Nanobody mutants against a DsbD domain protein

The target is a protein-disulfide reductase DsbD domain-containing protein from Steroidobacter.

Target sequence: MRLRNLLLATVATLISTTAVHANDADTAVKWQWRVEPSAVKPGEDAEIIFSAAIPEGFILYSSDFSAELGPRPAKFSYEARDDIEIKGPIAAVESKRKKDKVFGSEYSYFANRAEFRQKVRVLKSDTTLTGRIDGQTCQEKDGVCLLFKEPFSIRLN

Starting nanobody, numbered sequentially along the chain: QVQLVESGGGSVQAGGSLRLSCAASGSISSFYAVGWFRQAPGKEREGVAALIVRSGKAYYANSVKGRFTVSLDNAKNTVYLQMNSLKPEDTALYYCAAAPERPGGGFTSRSLGYWGQGTQVTVSA

The predicted pose of the binder on its target:
């Protein structure tokens, strides 16, 4: 008898909650990450794969350009650790390139989806890598830019 | 809180020269980039020249390359635009612009937040 009354109240609350958040989610870049292979032993190499879903009408500036007058590239920062070795720079996968017509600045970007890959070596068991992605999206039509700072915490084994 | 004041505009015949100045209230040596934009009547504001402060590297629109030179005098806290071989098409309101930090959208009219009031340059045929 107690369990049936709780279920009816829960159903009504869920409908209200889903409607409130839909618009905010539509404008934000949505990040997710995974590790390949999924079970990494100490002494082994792995690759962290960062994926972004980019809202329609926006672009995400990539990490693989350095033009001084161009837009700010995405930056991947990691907390320093003894138990994980960061192997080389972050790699942007199939970013698009564009050259600014006025000053000749070259930059790279993504639309719809983005993928970045970080090679690591895991040195100990029970390791977690933390850090942050700093970047921006800009609306293609109106040029409005949104800065973001996306913290991450990634269990490697 | 960065203030920019342009001067040196005026009227000149085609083929002539002008030098624009932009005095800054903040220390220009600490800025990321400074530069010049222009806007002709009925047209969008466009980039003309830009300078990366730390390296001294200059960038120019194709329409002004070889004729215009951007420079910086740290001691006078002033940005210059030397304009030679002026053409009627260079007629515009010229704006100084600054980026104290690297702008997120790049050095563009849409991304920059610090502008002078503008100085008029008129080039007669």
């Amino acid at each position: 008898m107690r369990l049936r009354n709780l279920l009816l109240a829960t159903v009504a609350t869920l409908i209200s909650t889903t409607a409130v958040h839909a618009n905010d989610a539509d404008t934000a870049v949505k990040w997710q990450w995974r590790v390949e292979p999924s079970a990494v032993k100490p002494g082994e190499d792995a690759e962290i794969i960062f994926s972004a879903a980019i809202p329609e009408g926006f672009i995400l500036y990539s990490s693989d350009f350095s033009a001084e007058l161009g837009p700010r590239p995405a930056k991947f920062s990691y907390e320093a650790r003894d138990d994980i070795e960061i192997k080389g720079p972050i790699a942007a996968v199939e970013s698009k390139r564009k050259k600014d017509k006025v000053f000749g600045s070259e930059y790279s970007y993504f639309a719809n989806r983005a993928e970045f890959r970080q090679k690591v070596r895991v040195l100990k068991s029970d390791t977690t890598l933390t850090g942050r992605i700093d970047g921006q999206t800009c609306q293609e039509k109106d040029g409005v830019c949104l800065l973001f700072k996306e913290p991450f915490s990634i269990r490697l084994n | 809180q960065v203030q920019l004041v342009e001067s040196g505009g005026g009227s000149v015949q085609a083929g002539g020269s002008l030098r624009l100045s932009c005095a800054a209230s903040g220390s220009i040596s600490s800025f990321y980039a400074v530069g010049w934009f222009r806007q002709a009547p009925g047209k969008e504001r466009e980039g003309v020249a830009a300078l990366i402060v730390r390296s001294g590297k200059a960038y120019y629109a194709n329409s002004v390359k070889g004729r215009f030179t951007v420079s910086l005098d740290n001691a006078k806290n002033t940005v210059y635009l030397q304009m030679n071989s002026l053409k009627p098409e260079d007629t515009a309101l010229y704006y100084c612009a600054a980026a104290p930090e690297r702008p997120g959208g790049g050095f563009t009219s849409r991304s920059l937040g610090y502008w002078g009031q503008g100085t008029q340059v008129t080039v007669s045929a």

All structures and binding outcomes here are computer predictions, not measurements.

The first mutant is P103→S + G104→S + G105→S, in the binder's CDR3. The G104 backbone hydrogen-bonds to target R72 and Q136, while P103 and G105 only graze the target. The variant shows poorer predicted binding, with no reliable pose. The loop may need glycine's flexibility, though the swaps cannot be judged separately.

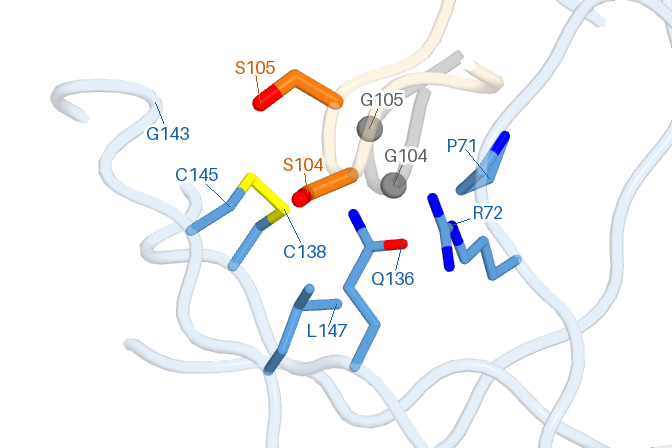
G104→S and G105→S near target R72, Q136 and C145, with old side chains gray, new ones orange and target residues blue. In every panel, a dashed line is a polar contact in that particular model; the text goes by what most predictions agree on, which may be fewer bonds.

L112→F changes a CDR3 residue that has no steady target contact. The model marks this as probably a worse binder and cannot place it confidently. Contacts do not explain the loss.

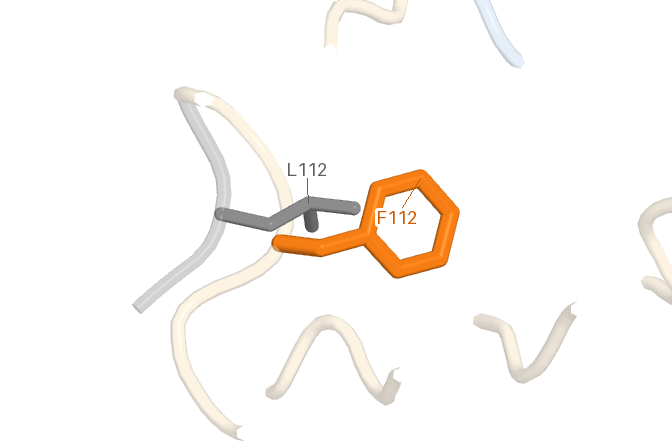
L112→F, overlaid on the parent pose, with no target residue close enough to draw.

S111→D adds a negative charge next door, where serine also makes no lasting contact. Predicted affinity decreases relative to the parent sequence, and the pose is uncertain. Any cause is probably indirect.

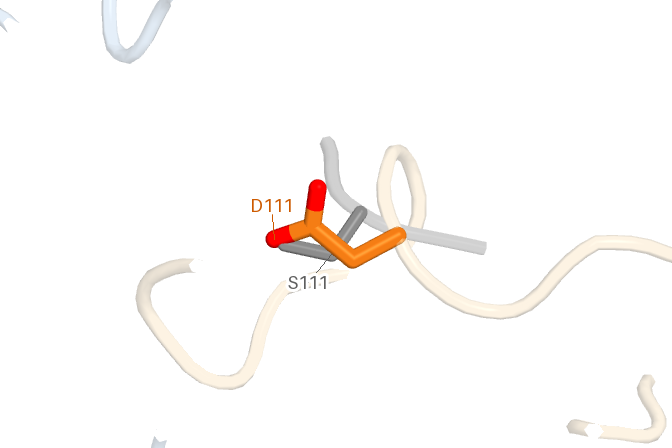
S111→D, overlaid on the parent pose, with no target residue in range.

A50→Y enlarges a CDR2 residue that sits against target L69 and F103. The computed outcome is a large loss of binding, with no dependable pose. Alanine probably fits a tight hydrophobic space that cannot take a ring.

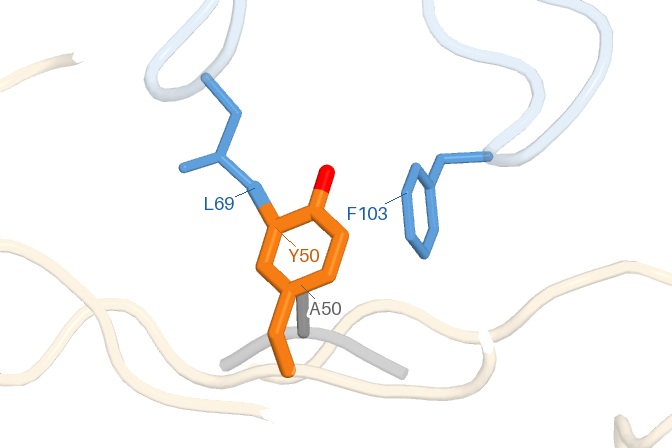
A50→Y beside target L69 and F103.

R102→S shortens a CDR3 arginine that hydrogen-bonds to the backbone of target A67 and P71, lies against E68, and bonds to R72 through its own backbone. The variant shows weaker modelled binding and no settled pose. Serine is likely too short to reach the same backbone groups.

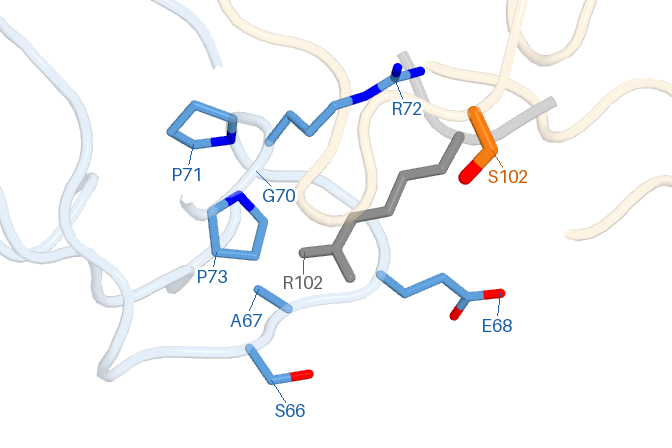
R102→S beside target A67, E68, P71 and R72.

R102→Y puts an aromatic ring in place of that same arginine. This too is predicted to be a worse binder, without a trustworthy pose. Since both small and large replacements lose, arginine's flexible reach and hydrogen-bond donors seem to matter more than bulk.

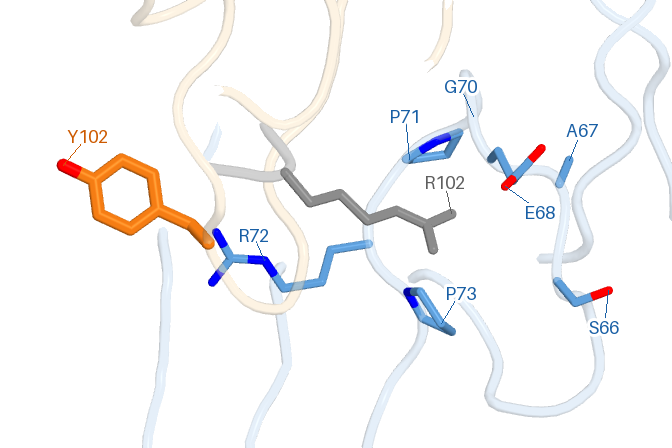
R102→Y, overlaid on the parent pose, near target A67, E68, P71 and R72.

F107→R replaces a CDR3 ring that rests on target L69, with a hydrogen bond between the two backbones. Computed affinity falls below that of the parent sequence, and no clear pose emerges. A charged group is probably a poor partner for leucine.

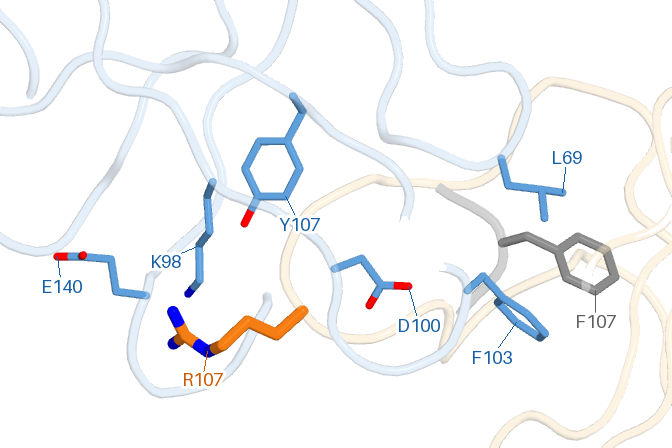
F107→R, overlaid on the parent pose, near target L69 and F103.

Y32→L + I52→Y + S55→N alters the binder around target E68. Y32, in CDR1, lies against it and hydrogen-bonds to its backbone. In CDR2, I52 contacts target E68 and L69, and S55 brushes E68. The predicted outcome is a large loss of binding, with the pose unresolved. Losing the Y32 hydroxyl or crowding position 52 could each contribute.

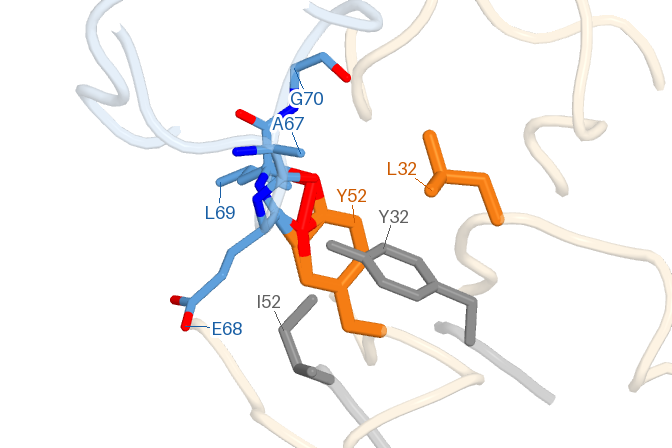
I52→Y and Y32→L around target E68 and L69.

G105→K gives a long side chain to a CDR3 position that only skims target P71, Q136 and C145. The variant shows better predicted binding and becomes the parent sequence. K105 lies against target C138, G143 and C145, so its hydrocarbon stem probably covers strand surface that glycine leaves bare. Elsewhere, binder S55 gains a hydrogen bond to target E68, while binder Y59 moves its bond to the E68 backbone and contacts target S105. Binder Y32 stops packing against target E68, and binder G104 loses its bond to target R72.

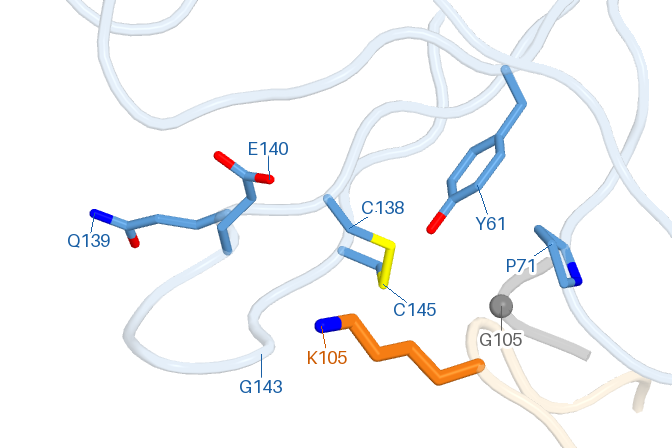
G105→K beside target C138, G143 and C145.

Y32→F + S55→F + F107→N removes two hydroxyls and a ring. Binder Y32 and S55 hydrogen-bond to target E68, and F107 now rests on target L69 and F103. The model rates this as probably a much worse binder and gives no firm pose. Polar and hydrophobic contacts are likely lost together, so no single swap can be blamed.

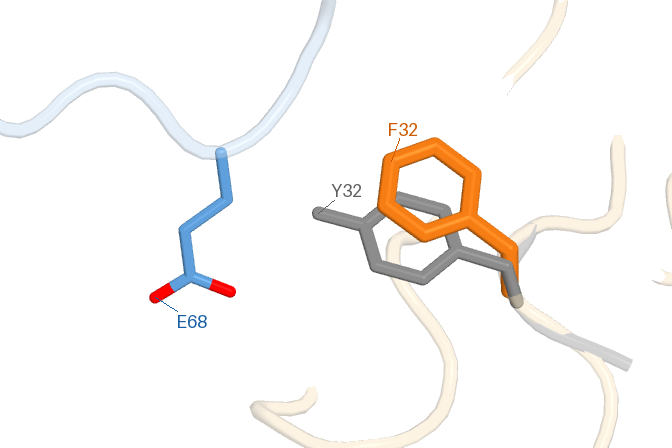
Y32→F, overlaid on the parent pose, beside target E68.

F31→L + I52→S + K105→P spans all three CDRs. F31 has no steady contact, I52 meets target E68 and L69, and K105 covers target C138, G143 and C145. Predicted affinity drops sharply against the parent sequence, leaving the pose in doubt. Serine offers less hydrophobic surface, and proline is short and rigid, so either may contribute.

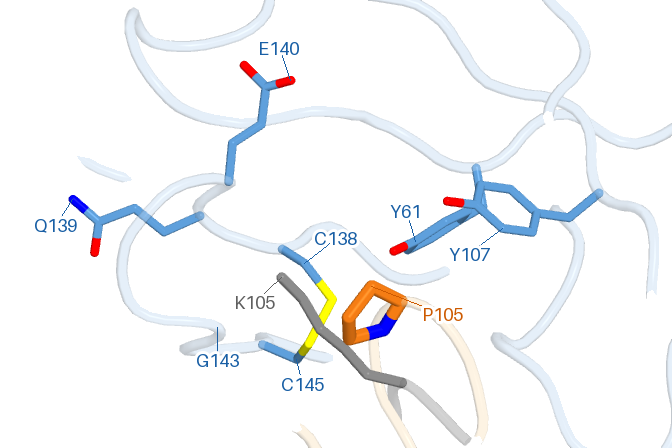
K105→P near target C138, G143 and C145.

Y32→G + I52→S + Y59→R again changes the binder facing target E68 and L69. Both tyrosines bond to the E68 backbone, I52 touches both residues, and Y59 lies against target L69, F103 and S105. The modelled outcome is a large loss of binding, with no credible pose. Together the swaps probably strip much of the cover from this target loop.

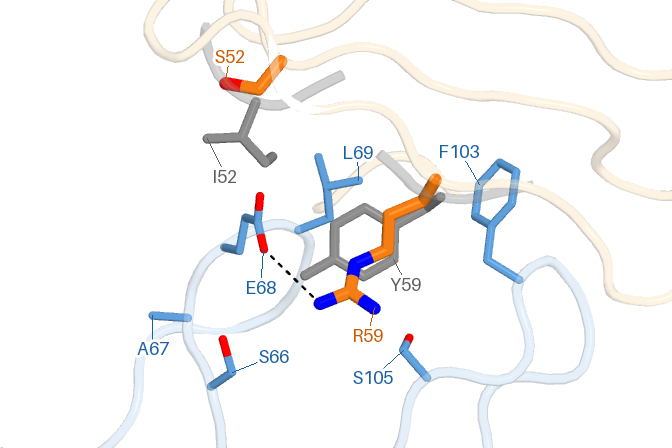
Y59→R and I52→S around target E68, L69, F103 and S105.

G113→A adds a methyl group at a CDR3 position with no steady target contact. The variant shows essentially unchanged predicted binding and is not kept. Alanine makes no lasting contact either, which fits a neutral result.

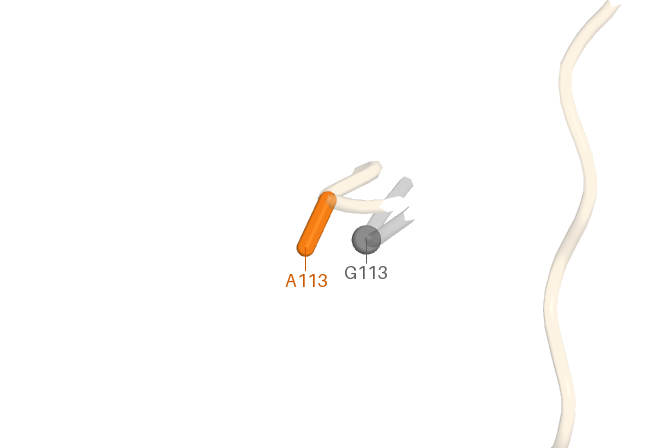
G113→A, with the parent overlaid on the mutant's pose and no target residue in range.

S55→D + G106→F + F107→N changes CDR2 and CDR3. S55 hydrogen-bonds to target E68, G106 grazes target G70, and F107 sits on target L69 and F103. This is predicted to be a much worse binder, with no stable placement. Aspartate may repel E68, the new ring may crowd G70, and asparagine is a poor match for a hydrophobic patch, but their shares are unknown.

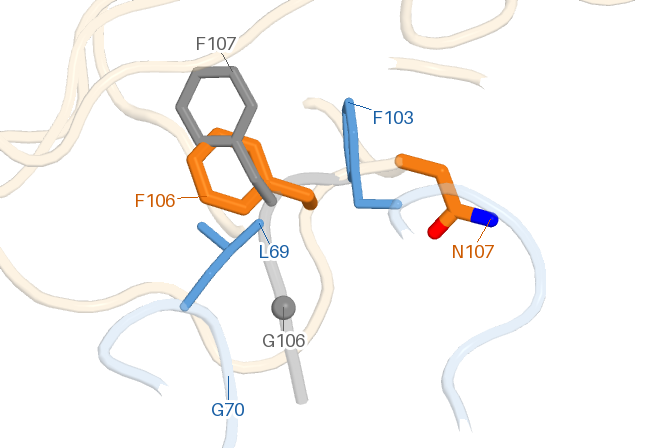
F107→N and G106→F, overlaid on the parent pose, near target L69, G70 and F103.

P103→G + R110→K + G113→A lies entirely in CDR3. P103 lightly touches target G70, P71 and R72, and the other two have no steady contact in the parent sequence. Computed affinity increases, and all three swaps are carried forward. G103 grazes target Q136, while K110 and A113 still make no lasting contact. Binder Y32 regains its packing against target E68 and adds a hydrogen bond to the G70 backbone. A more flexible loop may settle better, but only G113→A has been tried alone, and it is neutral in that setting.

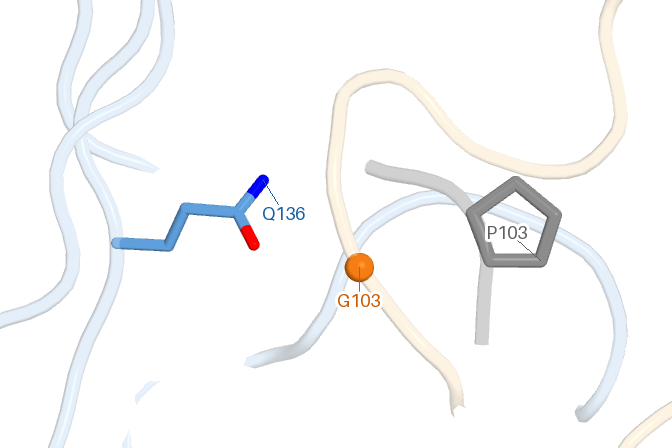
P103→G beside target Q136.

A33→V enlarges a CDR1 residue next to Y32 that has no steady target contact. The predicted outcome is a gain in binding, and the swap is kept. V33 just reaches target L69. It may fill a small gap or steady Y32, though so light a contact does not fully explain the gain.

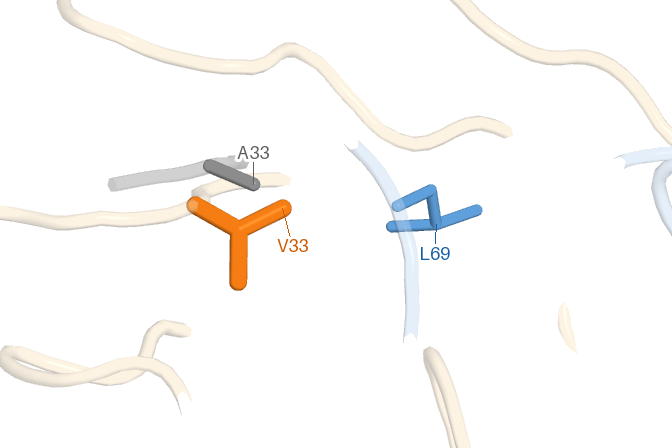
A33→V beside target L69.

The best design overall carries A33→V + P103→G + G105→K + R110→K + G113→A. It has a confidently modelled interface and is predicted to bind far better than the starting nanobody.

Final sequence: QVQLVESGGGSVQAGGSLRLSCAASGSISSFYVVGWFRQAPGKEREGVAALIVRSGKAYYANSVKGRFTVSLDNAKNTVYLQMNSLKPEDTALYYCAAAPERGGKGFTSKSLAYWGQGTQVTVSA

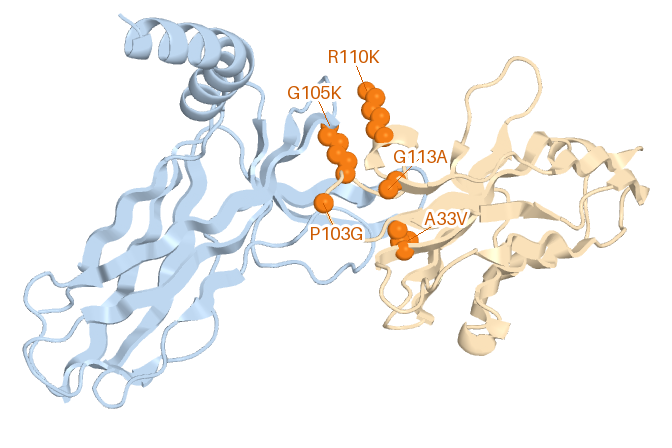
The final complex, with the target pale blue, the binder pale orange and side chains that differ from the start as orange spheres.

The predictions favor a binder that grips the target loop from A67 to R72. Target L69, with F103 beside it, wants hydrophobic partners of fitting size: a small A50, aliphatic V33 and I52, and aromatic Y59 and F107. The loop's polar groups want hydrogen-bond donors. In the final model, binder Y32 bonds to the backbone of target E68 and G70, Y59 to the E68 backbone, S55 to E68, and R102 to the backbone of A67, G70 and P71. Support for Y32, I52, S55 and Y59 comes only from contacts and combined swaps.

On the neighboring target strands, the predictions favor glycines at binder 103 and 104, whose backbones bond to target Q136. They also favor lysine at binder 105, which in the final model lies against target C138 and G143 and bonds to the backbone of Q139 and E140.

The predictions argue against a bulky ring at binder 50, serine or tyrosine at 102, arginine at 107, and combined swaps that strip the contacts around target E68 and L69. Positions without target contacts also need care, since S111→D and L112→F each lower predicted binding.